# Nanobody design against a DUF1659 domain-containing protein

The target is a DUF1659 domain-containing protein from Eubacteriales.

Target sequence: MSVVITPAGTALVIVYQTGLSDSGAPITRQRTLNNIGRNISEQAVYEAAHAIFSLSEHTLLEVYFRRTDELTEEE

Starting nanobody, numbered sequentially rather than by an antibody scheme: QLQLVESGGGLVQAGGSMRLSCAASRNIAKDTIGWHRQAPGKQRELVAKIALQFTKYADSVKGRFTISRDNTKNTVYLQMNSLKVEDTAVYYCAATEFPSPTTYWGQGTQVTVSS

All structures and binding outcomes here come from computation, and none has been measured.

## The CDR2 and CDR3 contacts

The first design carries Phe54Leu in the binder's CDR2, where the phenylalanine lies against target Tyr16, Arg31, Ile52, Phe53 and Ser56. The mutation is worth a look, because it is predicted to impair binding severely relative to the starting nanobody. No reliable bound arrangement emerges. Leucine is still hydrophobic, but it probably cannot replace a broad, flat ring among aromatic neighbours and an arginine. The starting nanobody remains the current lead.

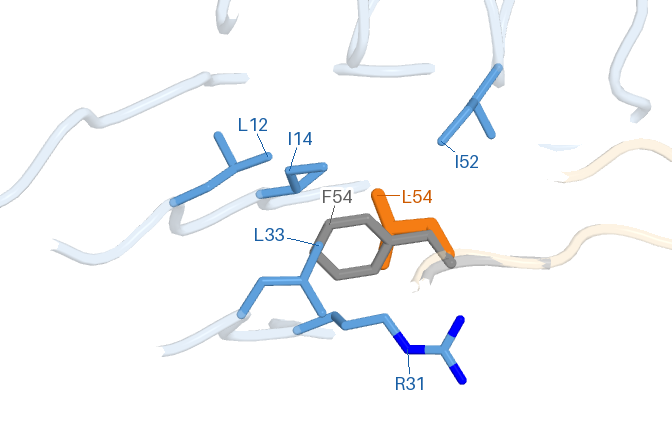
Phe54Leu, with the old binder laid onto the new pose, showing the old side chain in gray, the new one in orange and target Leu12, Ile14, Arg31, Leu33 and Ile52 in blue. Only one of the repeated predictions is pictured each time, with dashes for its possible hydrogen bonds; a bond that most other predictions lack is treated as absent in the text.

Pro99Leu changes a CDR3 proline that rests on target Ile40 and Ala44. Once it is in the sequence, affinity is expected to be lower. Leucine reaches the same residues, so the contacts do not explain the loss. Proline restricts its own backbone, and the loop may depend on that stiffness.

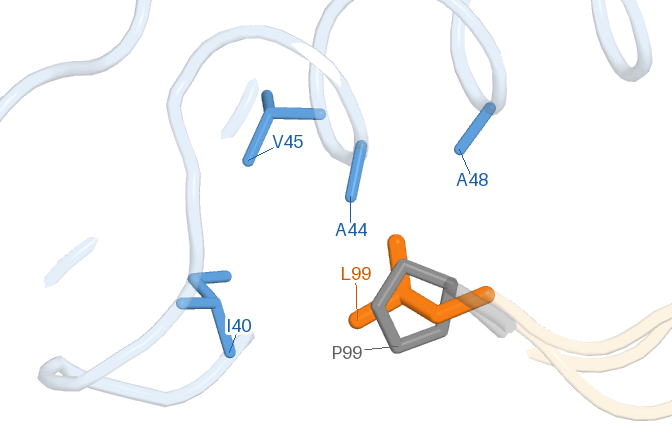
Pro99Leu beside target Ile40, Ala44, Val45 and Ala48.

## CDR2 around target Leu55

Ile50Met replaces a CDR2 residue that only grazes target Leu55. Computationally, this binder compares very unfavorably with the current lead, and its placement on the target is uncertain. With so little direct contact at stake, the longer side chain may be disturbing the shape of CDR2 itself.

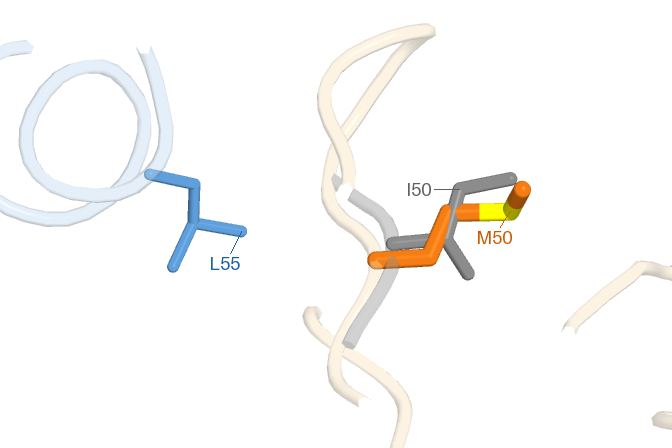
Ile50Met near target Leu55.

Ile50Thr puts a smaller, polar residue at the same marginal contact with target Leu55. Once it is introduced, the nanobody becomes a tighter binder in the prediction. Threonine also just brushes Leu55, and the changes lie elsewhere. Binder Leu52 gains contact with target Thr32 and binder Pro99 with target Val45, while binder Gln53 eases away from target Arg31. Threonine keeps isoleucine's branch near the backbone with less bulk, which may let the loops settle better. This design becomes the current lead, and Thr50 is carried forward.

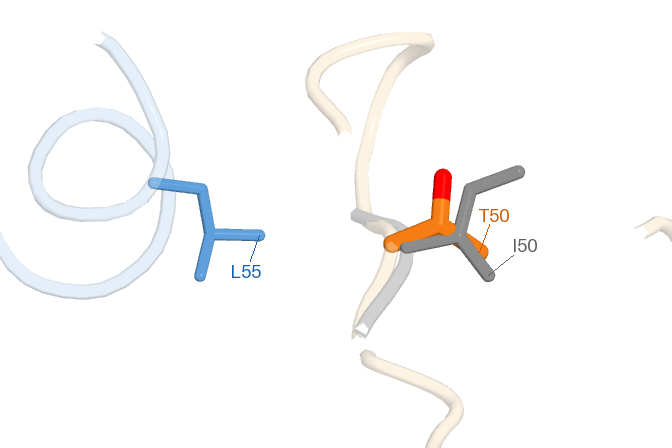
Ile50Thr near target Leu55.

Lys56Tyr alters a CDR2 lysine that leans on target Leu55. In its presence, modelled binding appears greatly diminished. Tyrosine hardly reaches Leu55, and binder Pro99 loses target Val45. A lysine can lay its flexible carbon chain along a leucine while keeping its charge in water, an arrangement that a rigid ring may be unable to copy.

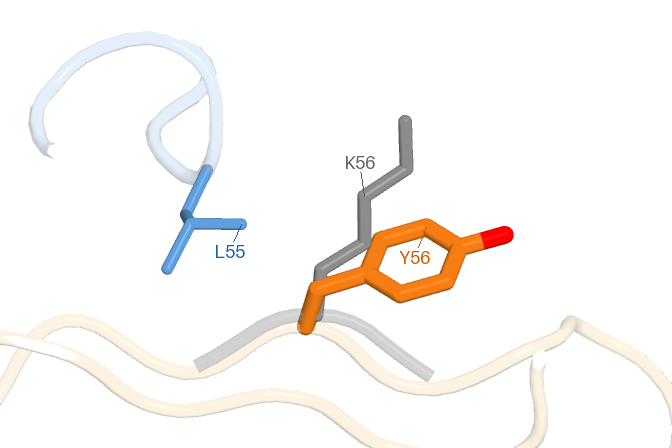
Lys56Tyr beside target Leu55.

## The target's strands and the neighbouring helical surface

Leu52Trp enlarges a CDR2 residue that contacts Arg31, Thr32 and Leu33 on a target strand and Ile52 on a target helix, and whose backbone hydrogen-bonds to Arg31. The mutation deserves attention because it sharply impairs predicted binding. Tryptophan keeps target Leu33 and Ile52 and reaches Leu12, but gives up Arg31 and Thr32. Other contacts shift too: binder Lys30 moves from target Leu33 to Asn35, and binder Pro99 loses target Val45. The large ring seems to fit only by displacing its surroundings.

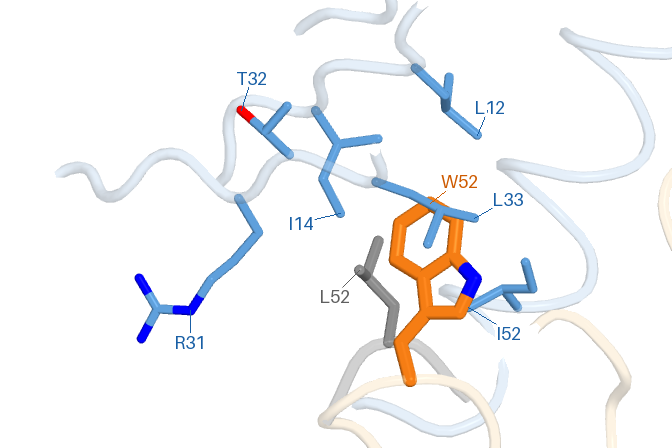
Leu52Trp among target Leu12, Ile14, Arg31, Thr32, Leu33 and Ile52.

Thr50Lys places a long, charged side chain where threonine skims target Leu55. With this mutation in the sequence, affinity is expected to be far lower, and no well-defined complex is found. Methionine and lysine are both long and unbranched, which suggests that binder position 50 needs a compact residue branched near the backbone.

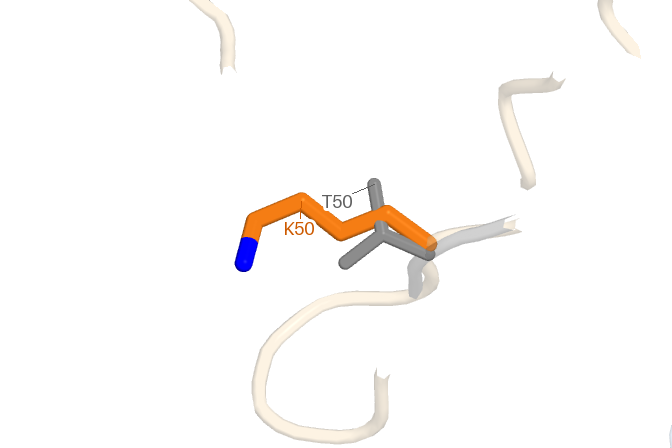
Thr50Lys, with the old binder laid onto the new pose and no target residue close enough to draw.

Lys56Met removes the charge from the binder side chain lying on target Leu55, while keeping a similar shape. In the computation, this design binds much less favorably than the current lead and has no dependable position on the target. Methionine should suit a leucine neighbour, so the lysine's charged tip may matter in a way that the contacts do not reveal.

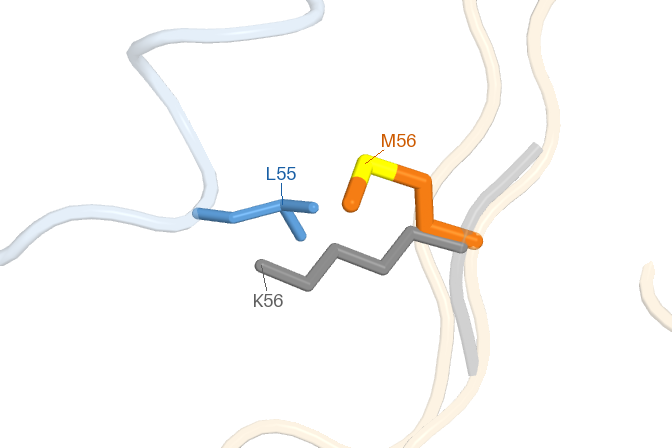
Lys56Met near target Leu55, with the old binder laid onto the new pose.

Pro99Arg changes the CDR3 proline, which in the current lead sits on the helical target residues Ala44 and Val45. Once it is introduced, the nanobody is predicted to become a far weaker binder. The bound arrangement is unresolved, plausibly because a small nonpolar patch offers nothing to a large charged group.

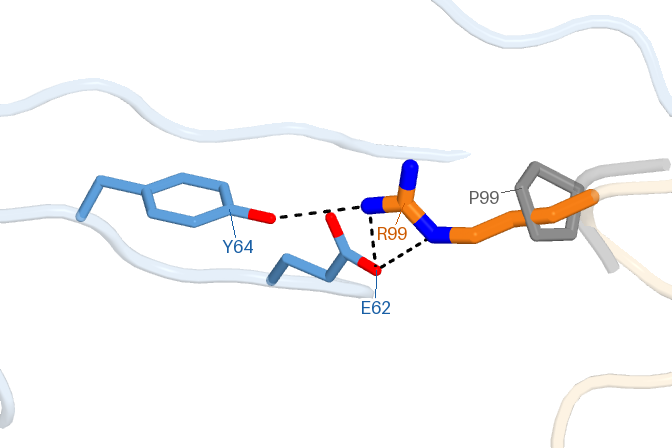
Pro99Arg with target Glu62 and Tyr64, the old binder overlaid on the new pose.

Leu52Ile moves a branch within the binder side chain that meets target Arg31, Thr32, Leu33 and Ile52. In its presence, computed binding appears drastically reduced, and the nanobody cannot be placed with confidence. The two residues are isomers, so shape is the likely cause. Branching next to the backbone may crowd the approach to the target strand.

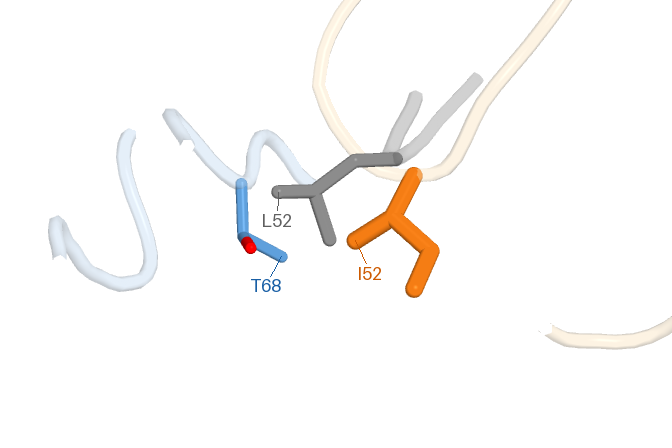
Leu52Ile with target Thr68, the old binder overlaid on the new pose.

Ala51Ile adds bulk where a CDR2 methyl group presses against target Ile52. This mutation is instructive, because it is predicted to damage binding badly. No convincing complex results. Alanine probably fills the available space already, so a larger group would hold the surfaces apart.

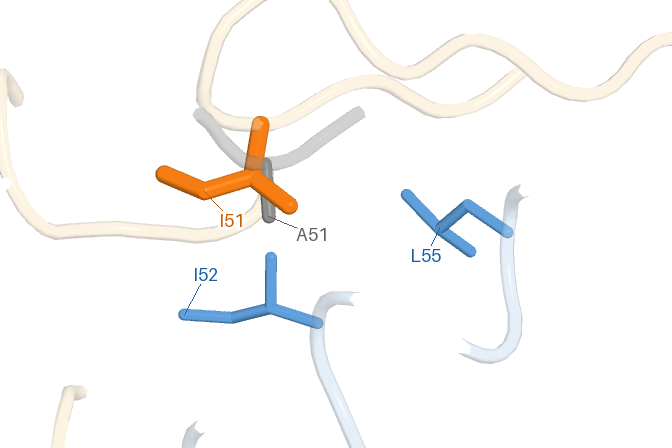
Ala51Ile facing target Ile52 and Leu55.

Leu52Phe substitutes an aromatic ring for the binder leucine between target Arg31 to Leu33 and target Ile52. Once it is in place, predicted affinity is much lower, and the binding geometry is uncertain. Together with tryptophan and isoleucine, this suggests that hydrophobicity is not enough here without leucine's shape.

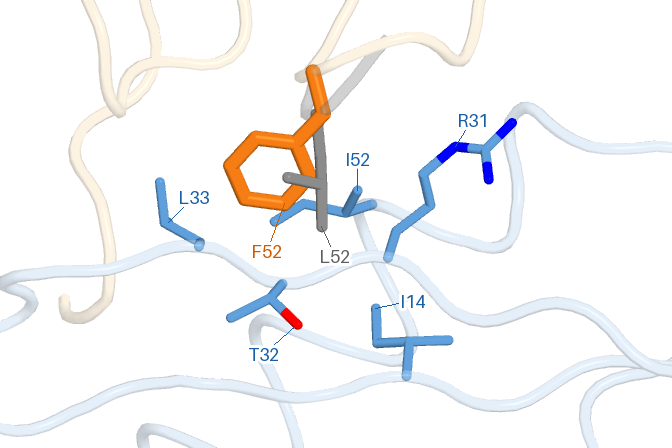
Leu52Phe among target Ile14, Arg31, Thr32, Leu33 and Ile52.

## The patches at target Ala44, Leu55 and Arg31

Pro99Gly removes the CDR3 ring that covers target Ala44 and Val45. Computationally, the design binds less favorably than the current lead. Glycine makes only glancing contact with target Ile40, Ala44 and Ala48. Binder Phe98 picks up target Ile40, while binder Leu52 loses target Thr32. Both the missing nonpolar surface and a looser loop could contribute.

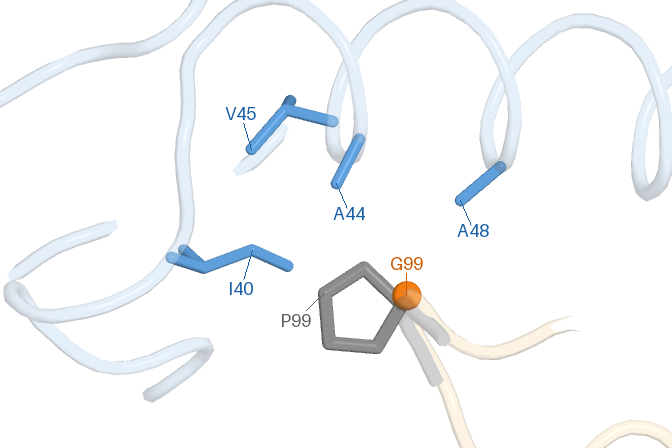
Pro99Gly beside target Ile40, Ala44, Val45 and Ala48.

Lys56Trp brings the largest aromatic side chain to the CDR2 lysine's contact with target Leu55. With it, the modelled nanobody becomes a much weaker binder, with no trustworthy placement. Tyrosine, methionine and tryptophan all remove the positive charge, so lysine's combination of a slender chain and a charged end may be what counts.

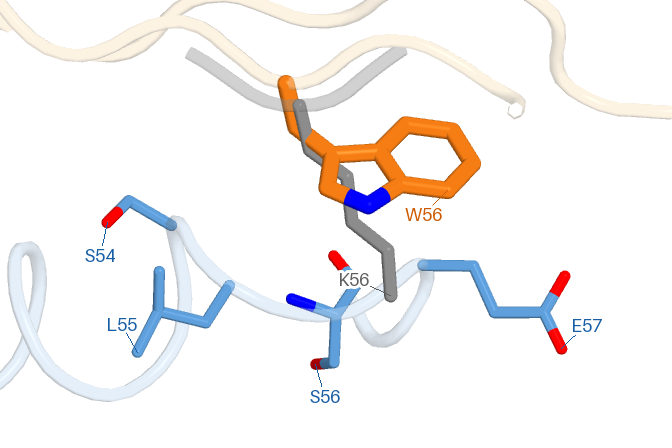
Lys56Trp near target Ser54, Leu55, Ser56 and Glu57.

Gln53Ile changes a CDR2 residue that has only faint contact with target Arg31 in the current lead. In its presence, predicted binding appears strongly diminished, and the complex is poorly defined. There is little contact to lose, so the branched isoleucine may instead be incompatible with the backbone shape between binder Leu52 and Phe54.

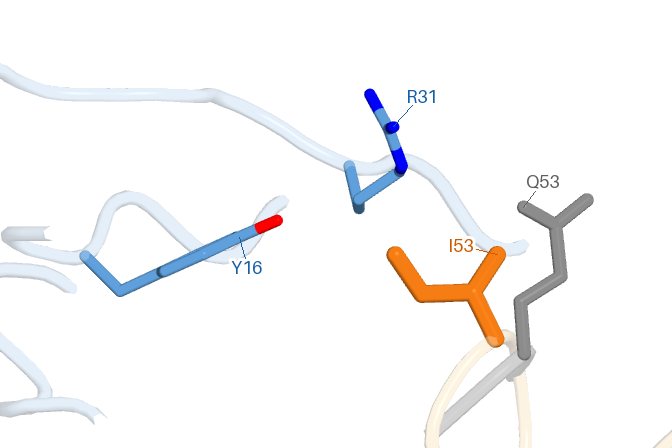
Gln53Ile near target Tyr16 and Arg31.

Pro99Val swaps the binder proline on target Ala44 and Val45 for a nonpolar residue of similar size. It merits a look, because it greatly impairs computed binding. Valine rests on target Ile40 alone, and binder Lys56 loses target Leu55. Its different backbone preferences may reshape CDR3 enough to shift the whole nanobody.

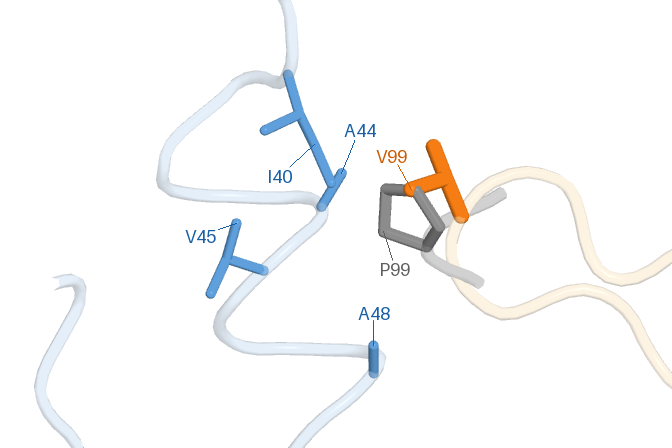
Pro99Val beside target Ile40, Ala44, Val45 and Ala48.

Leu52Asn puts an amide of roughly leucine's outline at the binder's contact with target Arg31, Thr32, Leu33 and Ile52. Once it is in the sequence, affinity is expected to fall steeply. No credible bound structure appears. Burying a polar group against leucine and isoleucine probably costs hydrogen bonds to water without replacing them, so the site seems to need nonpolar character as well as shape.

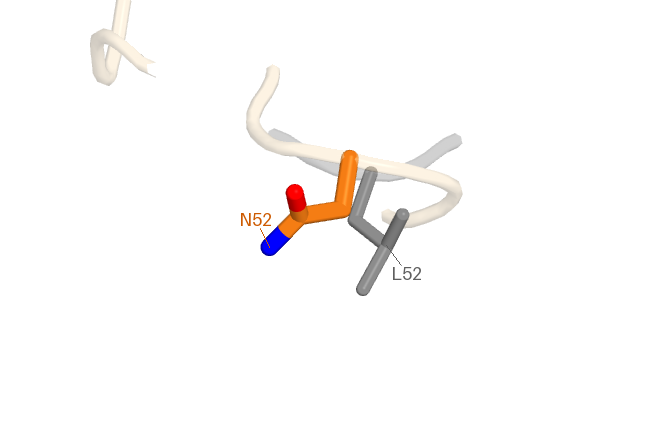
Leu52Asn, with the old binder laid onto the new pose and no target residue near enough to show.

Pro99Leu is now made alongside Thr50, with the proline starting on target Ala44 and Val45. In the computation, this binder compares unfavorably with the current lead, much as the mutation did in the starting nanobody. Leucine keeps both contacts and adds target Ile40, so touching more residues does not ensure a better design. Every replacement tried here loses ground, consistent with a role for proline's constrained backbone.

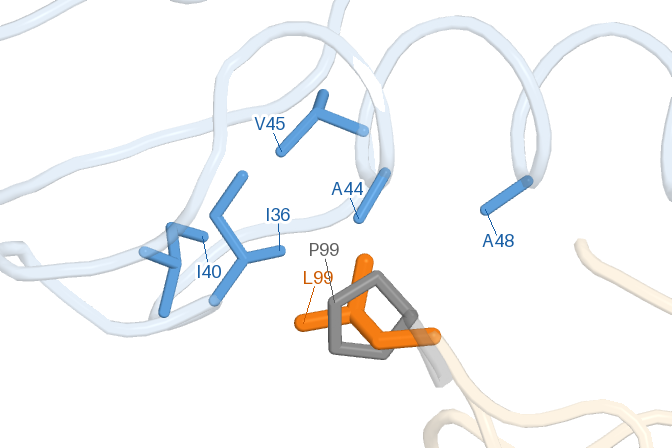
Pro99Leu among target Ile36, Ile40, Ala44, Val45 and Ala48.

Gln53Gly removes the CDR2 side chain that lightly brushes target Arg31. Once it is introduced, the nanobody is predicted to become a tighter binder. Gly53 makes a backbone hydrogen bond to target Arg31, next to the one from binder Leu52, although Leu52 loses target Thr32. Glycine allows backbone angles that are difficult for glutamine and especially for isoleucine, which could explain the order of all three variants. The mutation is kept.

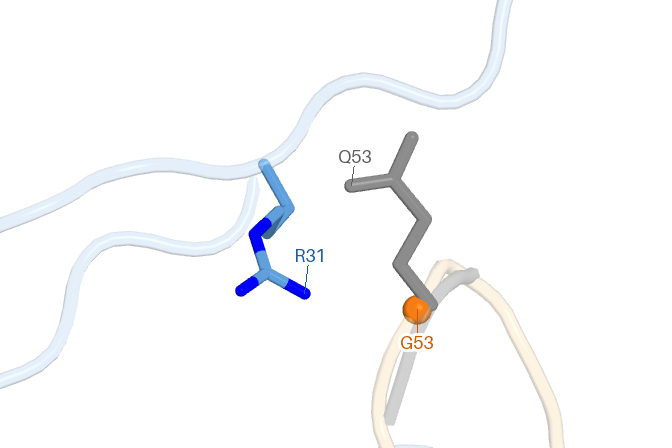
Gln53Gly beside target Arg31.

## The interface as a whole

The best design overall combines Ile50Thr and Gln53Gly. It is predicted to bind better than the starting nanobody, with moderate confidence in the modelled interface.

Final sequence: QLQLVESGGGLVQAGGSMRLSCAASRNIAKDTIGWHRQAPGKQRELVAKTALGFTKYADSVKGRFTISRDNTKNTVYLQMNSLKVEDTAVYYCAATEFPSPTTYWGQGTQVTVSS

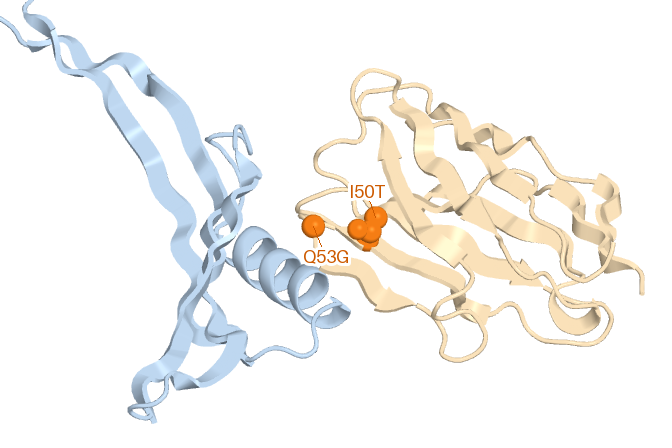
The final complex, with the target in pale blue, the binder in pale orange and the Ile50Thr and Gln53Gly changes as orange spheres.

The predictions favor a binder that covers the target's largely nonpolar strand and helix surface with closely fitted side chains. In CDR2, that means an aromatic Phe54 against target Tyr16, Arg31 and Phe53, Leu52 against target Leu33 and Ile52, and a small Ala51 against target Ile52. Lysine is preferred at binder position 56, where it joins binder Lys49 on target Leu55.

In CDR3, Phe98 spans target Leu12, Leu33, Ile36, Val45, Ala48 and Ile52, and a rigid Pro99 is favored over target Ile40, Ala44 and Val45. In CDR1, Lys30 lies on target Leu33 and hydrogen-bonds to the backbone of target Asn35. Binder Lys30, Lys49 and Phe98 are never mutated, so their importance is inferred from contacts alone.

Both predicted gains come from smaller residues at CDR2 positions whose side chains scarcely meet the target: a compact threonine at 50, and a glycine at 53 whose backbone bonds to target Arg31. The predictions disfavor long side chains at binder position 50, isoleucine at 51 or 53, a change of shape or polarity at 52, loss of the ring at 54, uncharged bulk at 56 and replacement of the proline at 99.